# Nanobody substitutions against a YwqK family antitoxin

The target is a YwqK family antitoxin from Pseudonocardiaceae, or possibly one domain of it.

Target sequence: MLRVQEDDLEWDDNNLPSYQGEPFTGESVETTNDGRLLSLTTYVDGLDEGPFRVWSGDGVLVVEGTSRRGRAVGVSREWYPSGAPKIEREYSEQGELLRYRSWDEDGTVTEDYVRPSGG

Starting nanobody, numbered sequentially: QVQLQESGGGLVQAGGSLRLSCAASGRYLDVGIMAWFRQTPGKEREFVAAIKWIYGTTLYADSVKGRLTISRGNAKNTVSLQMNVLKPDDTAVYYCAARGYGPSAQYDYWGQGTQVTVSS

Predicted structure:
Amino acid sequence: MLRVQEDDLEWDDNNLPSYQGEPFTGESVETTNDGRLLSLTTYVDGLDEGPFRVWSGDGVLVVEGTSRRGRAVGVSREWYPSGAPKIEREYSEQGELLRYRSWDEDGTVTEDYVRPSGG
Amino acid sequence: QVQLQESGGGLVQAGGSLRLSCAASGRYLDVGIMAWFRQTPGKEREFVAAIKWIYGTTLYADSVKGRLTISRGNAKNTVSLQMNVLKPDDTAVYYCAARGYGPSAQYDYWGQGTQVTVSS
């Protein structure tokens, strides 16, 4: 899969990326000067599609999730730099938020939202 | 929950400058990306600029490159849009928007908007 530095992409009036005149398909990355990943976002035809990740400068994963057709799906997670859980979001395959849970750094739940069932 | 408060809009003469500010508040949502959009009457809302919070990476619409600058403010969860060499075409309602570090073309949180009017 093509991997391109985020700075080399062009961003249109809808905040969607293109590369060399075409809607971007590939991985958009930000890196440190010595080449370590800071972020990775996957696109197909200019829409978020596939994995996304963000790391701290020390290489600790701090954000992870998956997109389909410009919408988050499944479970996405954020962590404090310590590695402790910070936020967990759960999405339907249609991108609807099903659950949101957050913690302080000590592990105490600070919010736990569950979407009311439709039935 | 996240609330967004814009400030700094107003009337300015062409060639002038204006600085918009937006503060996000709320205890639980970590704001990963903040952005500015604008809307003129009869047109769809359009992207202007965004800033990714962790590293301060900025993204700009091609139409505003070189004249408008998004930056983080000194206060937590605050961003600014410095607008230089303003033209009548820049007249619009400017909206602050925010999202977490999740993927999406969609922004989850929006301010009420602040009017910028550039007179000739």

All structures and outcomes here are computed predictions, not experimental measurements.

## T57→I and G102→V

What happens to binding when the nanobody takes on T57→I and G102→V? Predicted binding decreases. In CDR2, T57 hydrogen-bonds to target E30, which isoleucine cannot do, while G102 in CDR3 grazes target F52. The mutant has no reliable pose, and either substitution could be responsible. The starting design remains the current lead.

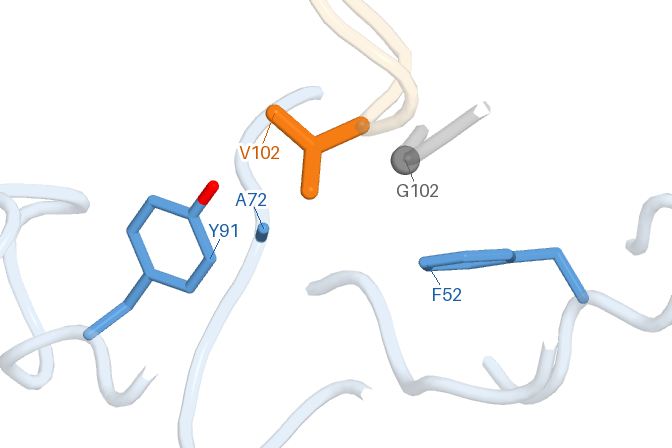
G102→V near target F52, A72 and Y91, with the old side chain gray, the new one orange and target residues blue. The close-ups each come from a single predicted structure, whose polar contacts are dashed; a bond that most other predictions lack is treated as absent in the text.

## L59→V and G100→D

Is the L59→V, G100→D mutant worth synthesizing for tighter binding? No, it is predicted to bind worse. L59 in CDR2 rests against target E6 and W11, and valine may fall short of them. G100 in CDR3 has no lasting contact. With the new pose uncertain, the two effects cannot be separated.

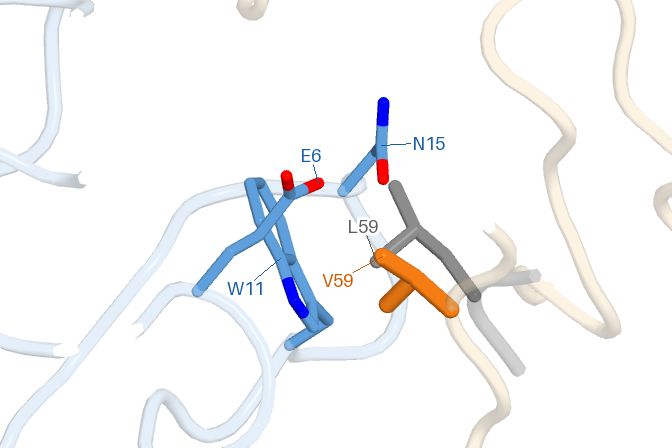
L59→V with target E6, W11 and N15.

## L29→F

If the binder carried L29→F, would binding get stronger? No, it is predicted to weaken. L29 in CDR1 only brushes target R89 and Y100, and the mutant cannot be placed reliably. Such light contacts do not explain the decline.

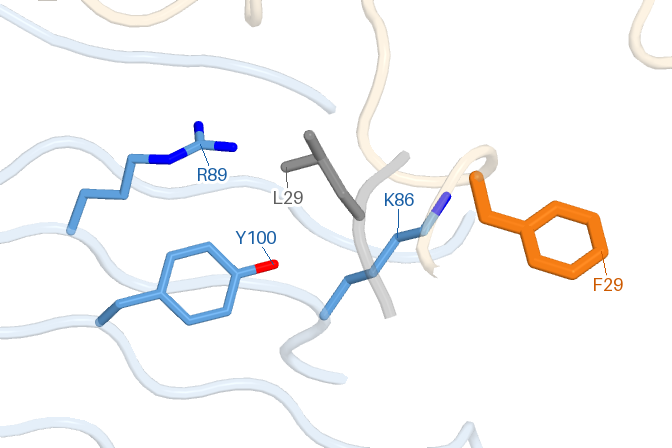
L29→F overlaid on the earlier pose, with target K86, R89 and Y100.

## Y107→E

Is Y107→E deleterious to binding? Yes, according to the prediction. Y107 in CDR3 hydrogen-bonds to target N15. The mutant's pose is unresolved, but the shorter glutamate may miss that partner while adding negative charge near an acidic stretch of the target.

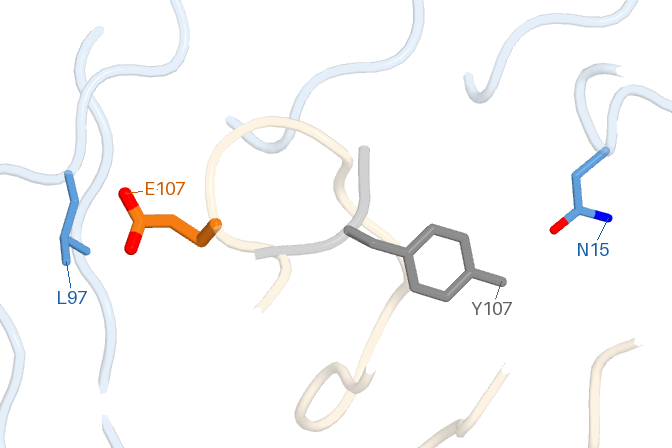
Y107→E overlaid on the earlier pose, with target N15 and L97.

## G102→L

Is binding lost with G102→L? Yes, predicted binding declines. No dependable pose emerges, as in the mutant containing valine here. The binder's glycine may suit a tight space beside target F52, or allow a backbone turn that other residues resist.

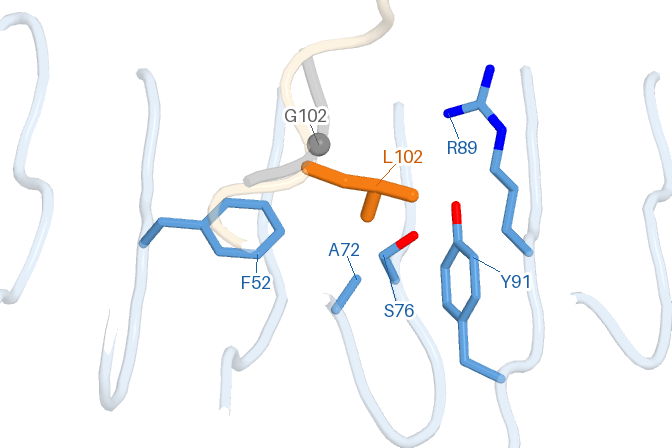
G102→L overlaid on the earlier pose, with target F52, A72, S76, R89 and Y91.

## T57→Y

What does T57→Y do to binding? Computed binding decreases. The binder's threonine both touches and hydrogen-bonds to target E30. Tyrosine keeps a hydroxyl but holds it much farther out, probably spoiling that fit, although the mutant's pose is too uncertain to show this.

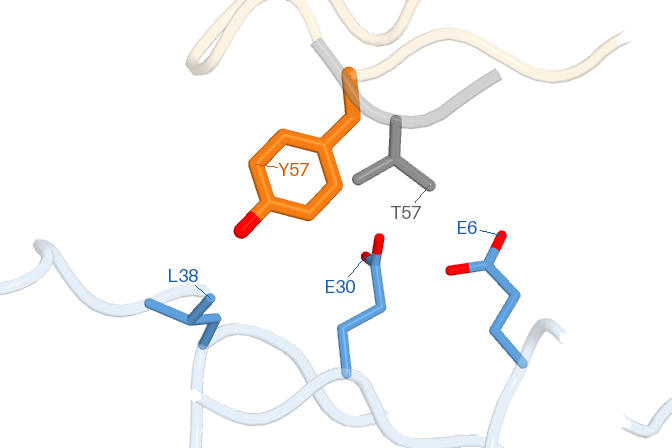
T57→Y with target E6, E30 and L38.

## Y55→G and G100→T

Would a mutant with Y55→G and G100→T be worth making? No, it is expected to bind worse. Y55 in CDR2 lies against target L38 and S56 and hydrogen-bonds to the backbone of target W55 and G57. Removing that side chain is a plausible cause, but the pose is unclear and the threonine may also contribute.

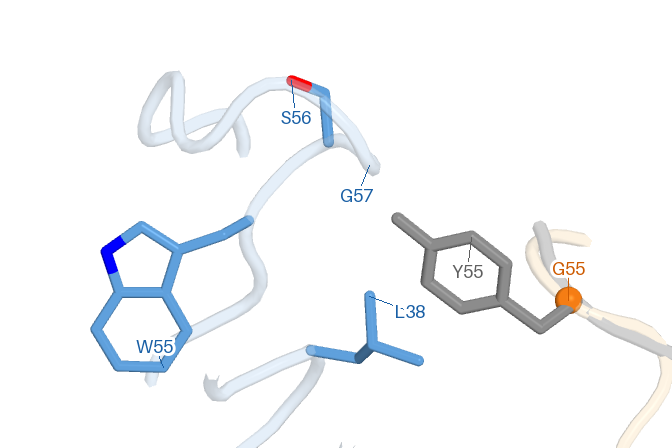
Y55→G overlaid on the earlier pose, with target L38, W55, S56 and G57.

## T57→D and Y107→G

Would T57→D with Y107→G strengthen binding? No, modelled binding weakens, with no trustworthy pose. Aspartate could repel target E30, the threonine's partner, and glycine lacks the side chain that bonds to target N15. Either could be enough.

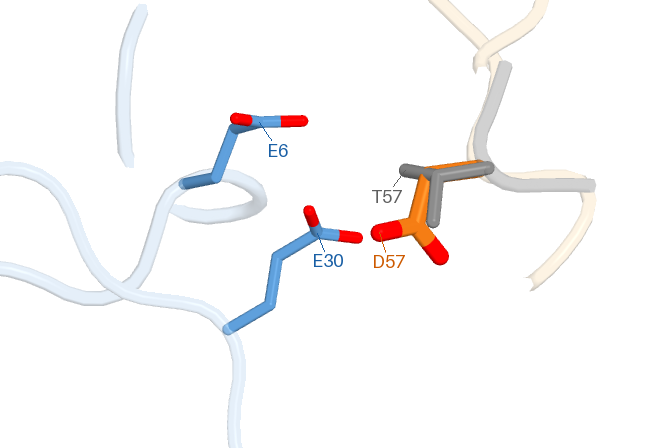
T57→D overlaid on the earlier pose, with target E6 and E30.

## I54→T and Y55→V

Are I54→T and Y55→V together deleterious? Yes, they are predicted to be. These CDR2 neighbors cover target V54 and L38, respectively. The mutant's placement is uncertain, but both replacements offer less nonpolar surface, and valine cannot supply the tyrosine's hydrogen bonds.

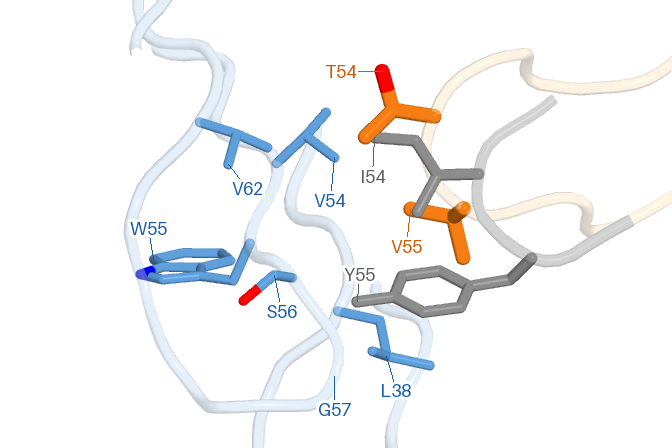
I54→T and Y55→V with target L38, V54, W55, S56, G57 and V62.

## Y101→T

Does Y101→T cost binding? Yes, computed binding declines. Y101 in CDR3 leans on V63 in a target strand. The mutant has no convincing pose, and threonine may be too short and polar for this hydrophobic surface.

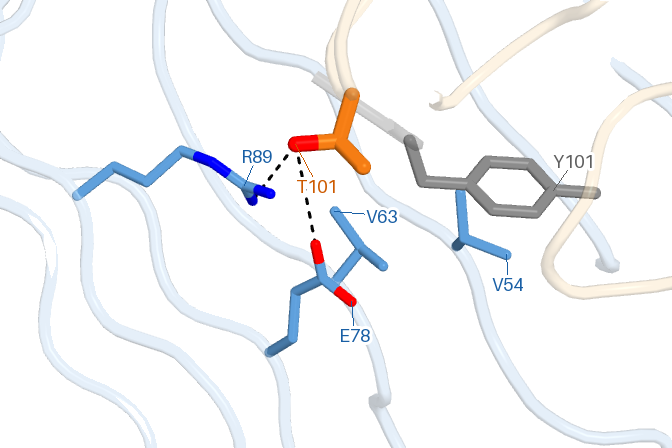
Y101→T with target V54, V63, E78 and R89.

## G100→E

What happens to binding with G100→E? Predicted binding increases greatly. Where the binder's glycine makes no steady contact, glutamate lies against target R89, forms a salt bridge with it and hydrogen-bonds to target Y91. Elsewhere, binder Y107 settles against target N15, and binder S104 loses a hydrogen bond to the backbone of target G70.

Glutamate's charge and reach probably explain the gain. Aspartate and threonine are both shorter, but each appears only alongside another substitution, so neither is ruled out. This mutant becomes the current lead.

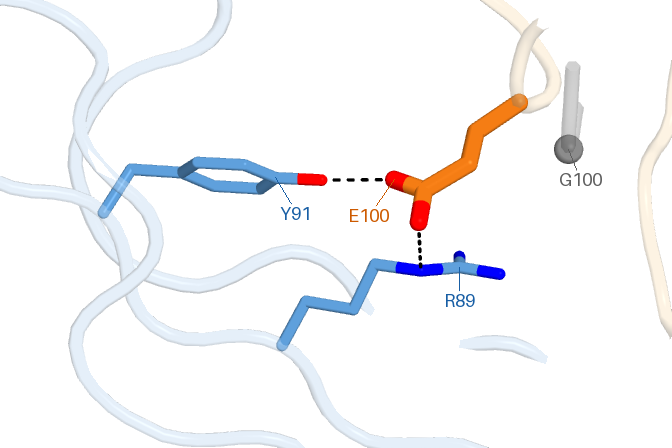
G100→E with target R89 and Y91.

## Q106→H

Is Q106→H worth synthesizing for tighter binding? Probably not; predicted binding is about level with the current lead. Q106 in CDR3 just skims target R71, and histidine finds no steady partner, so little seems at stake. The substitution is not kept.

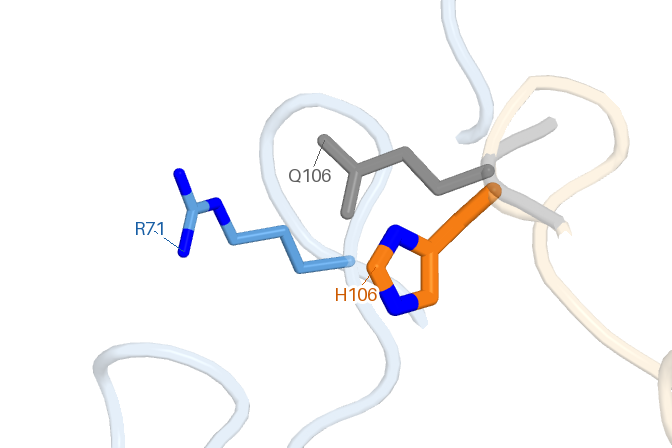
Q106→H with target R71.

## P103→S and A105→G

If the binder carried P103→S and A105→G, would it hold more tightly? No, predicted binding weakens sharply. In CDR3, P103 sits against target F52 and A72, with a backbone hydrogen bond to target S67. Serine makes only glancing contacts, as do both alanine and glycine at binder position 105.

The pose shifts. Binder G102 and S104 gain backbone bonds to target S67 and G70, but framework residue F47 loses its bond to target D13. Both substitutions add flexibility, which may unsettle the loop. The current lead stands.

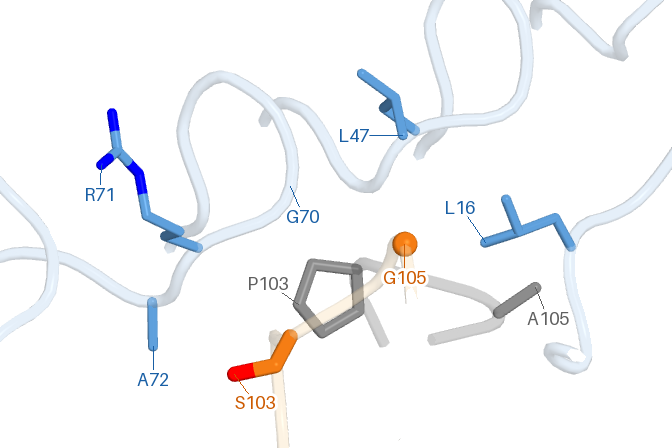
P103→S and A105→G, with the old binder overlaid on the new pose, near target L16, L47, G70, R71 and A72.

## Y55→L and P103→D

Is combining Y55→L with P103→D deleterious? Yes, severely so in the prediction, and no credible pose remains. Leucine lacks the hydroxyl that binder Y55 offers the target backbone, while aspartate would put a charge where proline meets nonpolar target F52 and A72. Their shares of the decline are unknown.

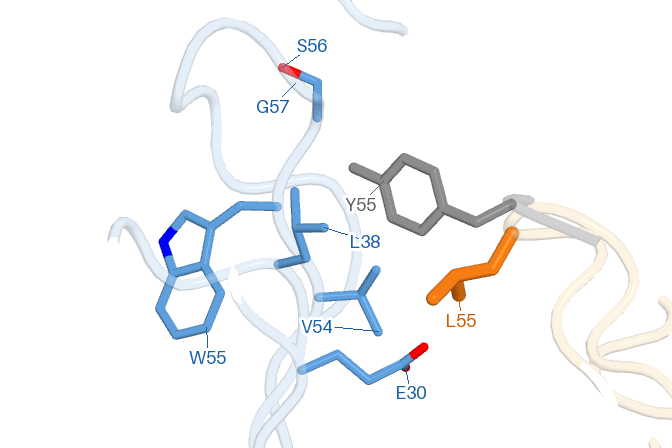
Y55→L overlaid on the earlier pose, with target E30, L38, V54, W55, S56 and G57.

## Y28→L and S104→N

Is binding lost with Y28→L and S104→N? No, predicted binding improves. In CDR3, serine's faint contacts give way to an asparagine that rests on target N15, hydrogen-bonds to its backbone, and bonds through its own backbone to target D48. In CDR1, leucine gives up the tyrosine's contacts with target Y100, E111 and Y113.

Binder R27 now meets target Y100, and binder V31 meets target V63 and E78, though binder E100 loses its bond to target Y91. The new polar contacts may outweigh the losses, but neither substitution is tested alone. Both are carried into the current lead.

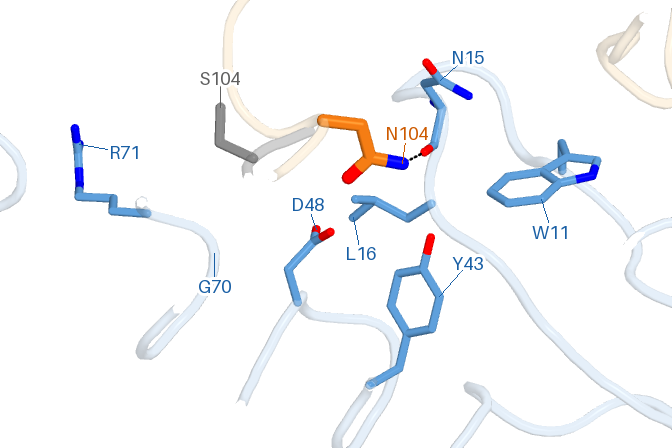
S104→N with target W11, N15, L16, Y43, D48, G70 and R71.

## Y101→L and A105→N

What follows for binding from Y101→L and A105→N? Predicted binding increases. In the current lead, Y101 covers target F52, V54 and V63 and hydrogen-bonds to target T41. Leucine drops the bond but keeps all three nonpolar contacts, suggesting it has the hydrophobic bulk that threonine lacks.

Alanine at binder position 105 has no steady partner, whereas asparagine hydrogen-bonds to target D48 and the backbone of target G70. Binder E100 also regains target Y91, and binder D30 switches its salt bridge from target K86 to R89. The credit cannot be divided, and both substitutions are kept.

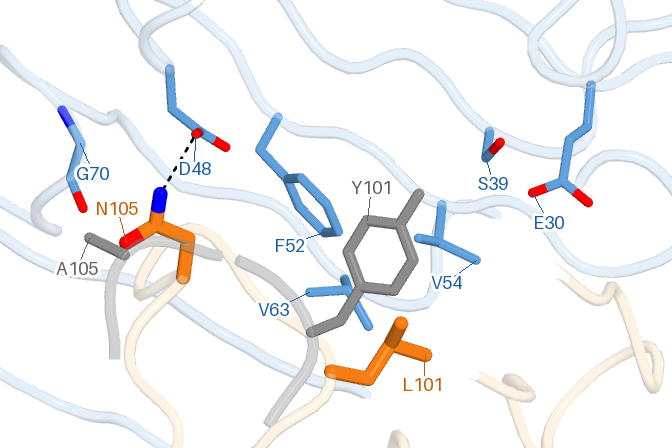
Y101→L and A105→N with target E30, S39, D48, F52, V54, V63 and G70.

## The best design

The best design carries Y28→L, G100→E, Y101→L, S104→N and A105→N. It is predicted to bind far better than the starting nanobody, with a confidently modelled interface.

Final sequence: QVQLQESGGGLVQAGGSLRLSCAASGRLLDVGIMAWFRQTPGKEREFVAAIKWIYGTTLYADSVKGRLTISRGNAKNTVSLQMNVLKPDDTAVYYCAARELGPNNQYDYWGQGTQVTVSS

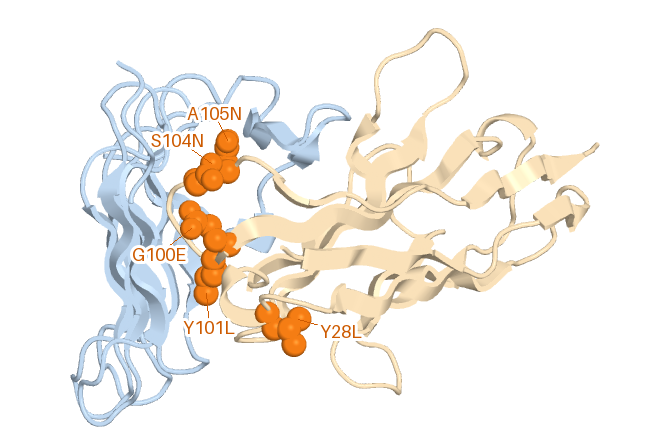
The final complex, with the target pale blue, the binder pale orange and side chains that differ from the start as orange spheres.

## What this target wants from a binder

The predictions most clearly favor glutamate at binder position 100, reaching target R89 and Y91. In the rest of CDR3, they favor a sizable hydrophobic residue at 101 over target F52, V54 and V63, glycine at 102, and tyrosine at 107. With evidence only from paired substitutions, they also favor proline at 103 and asparagines at 104 and 105, near target N15, D48 and G70.

In CDR2, the favored design keeps a small hydrogen-bond donor, T57, against target E30, with Y55 on target L38 and L59 on target W11. Binder K52 forms salt bridges with target E6 and E30, and framework F47 holds target D13, though neither is varied here.

The predictions argue against bulk at binder positions 57 and 102, phenylalanine at 29, threonine at 101 and glutamate at 107. Less directly, they discourage replacing binder Y55 or P103.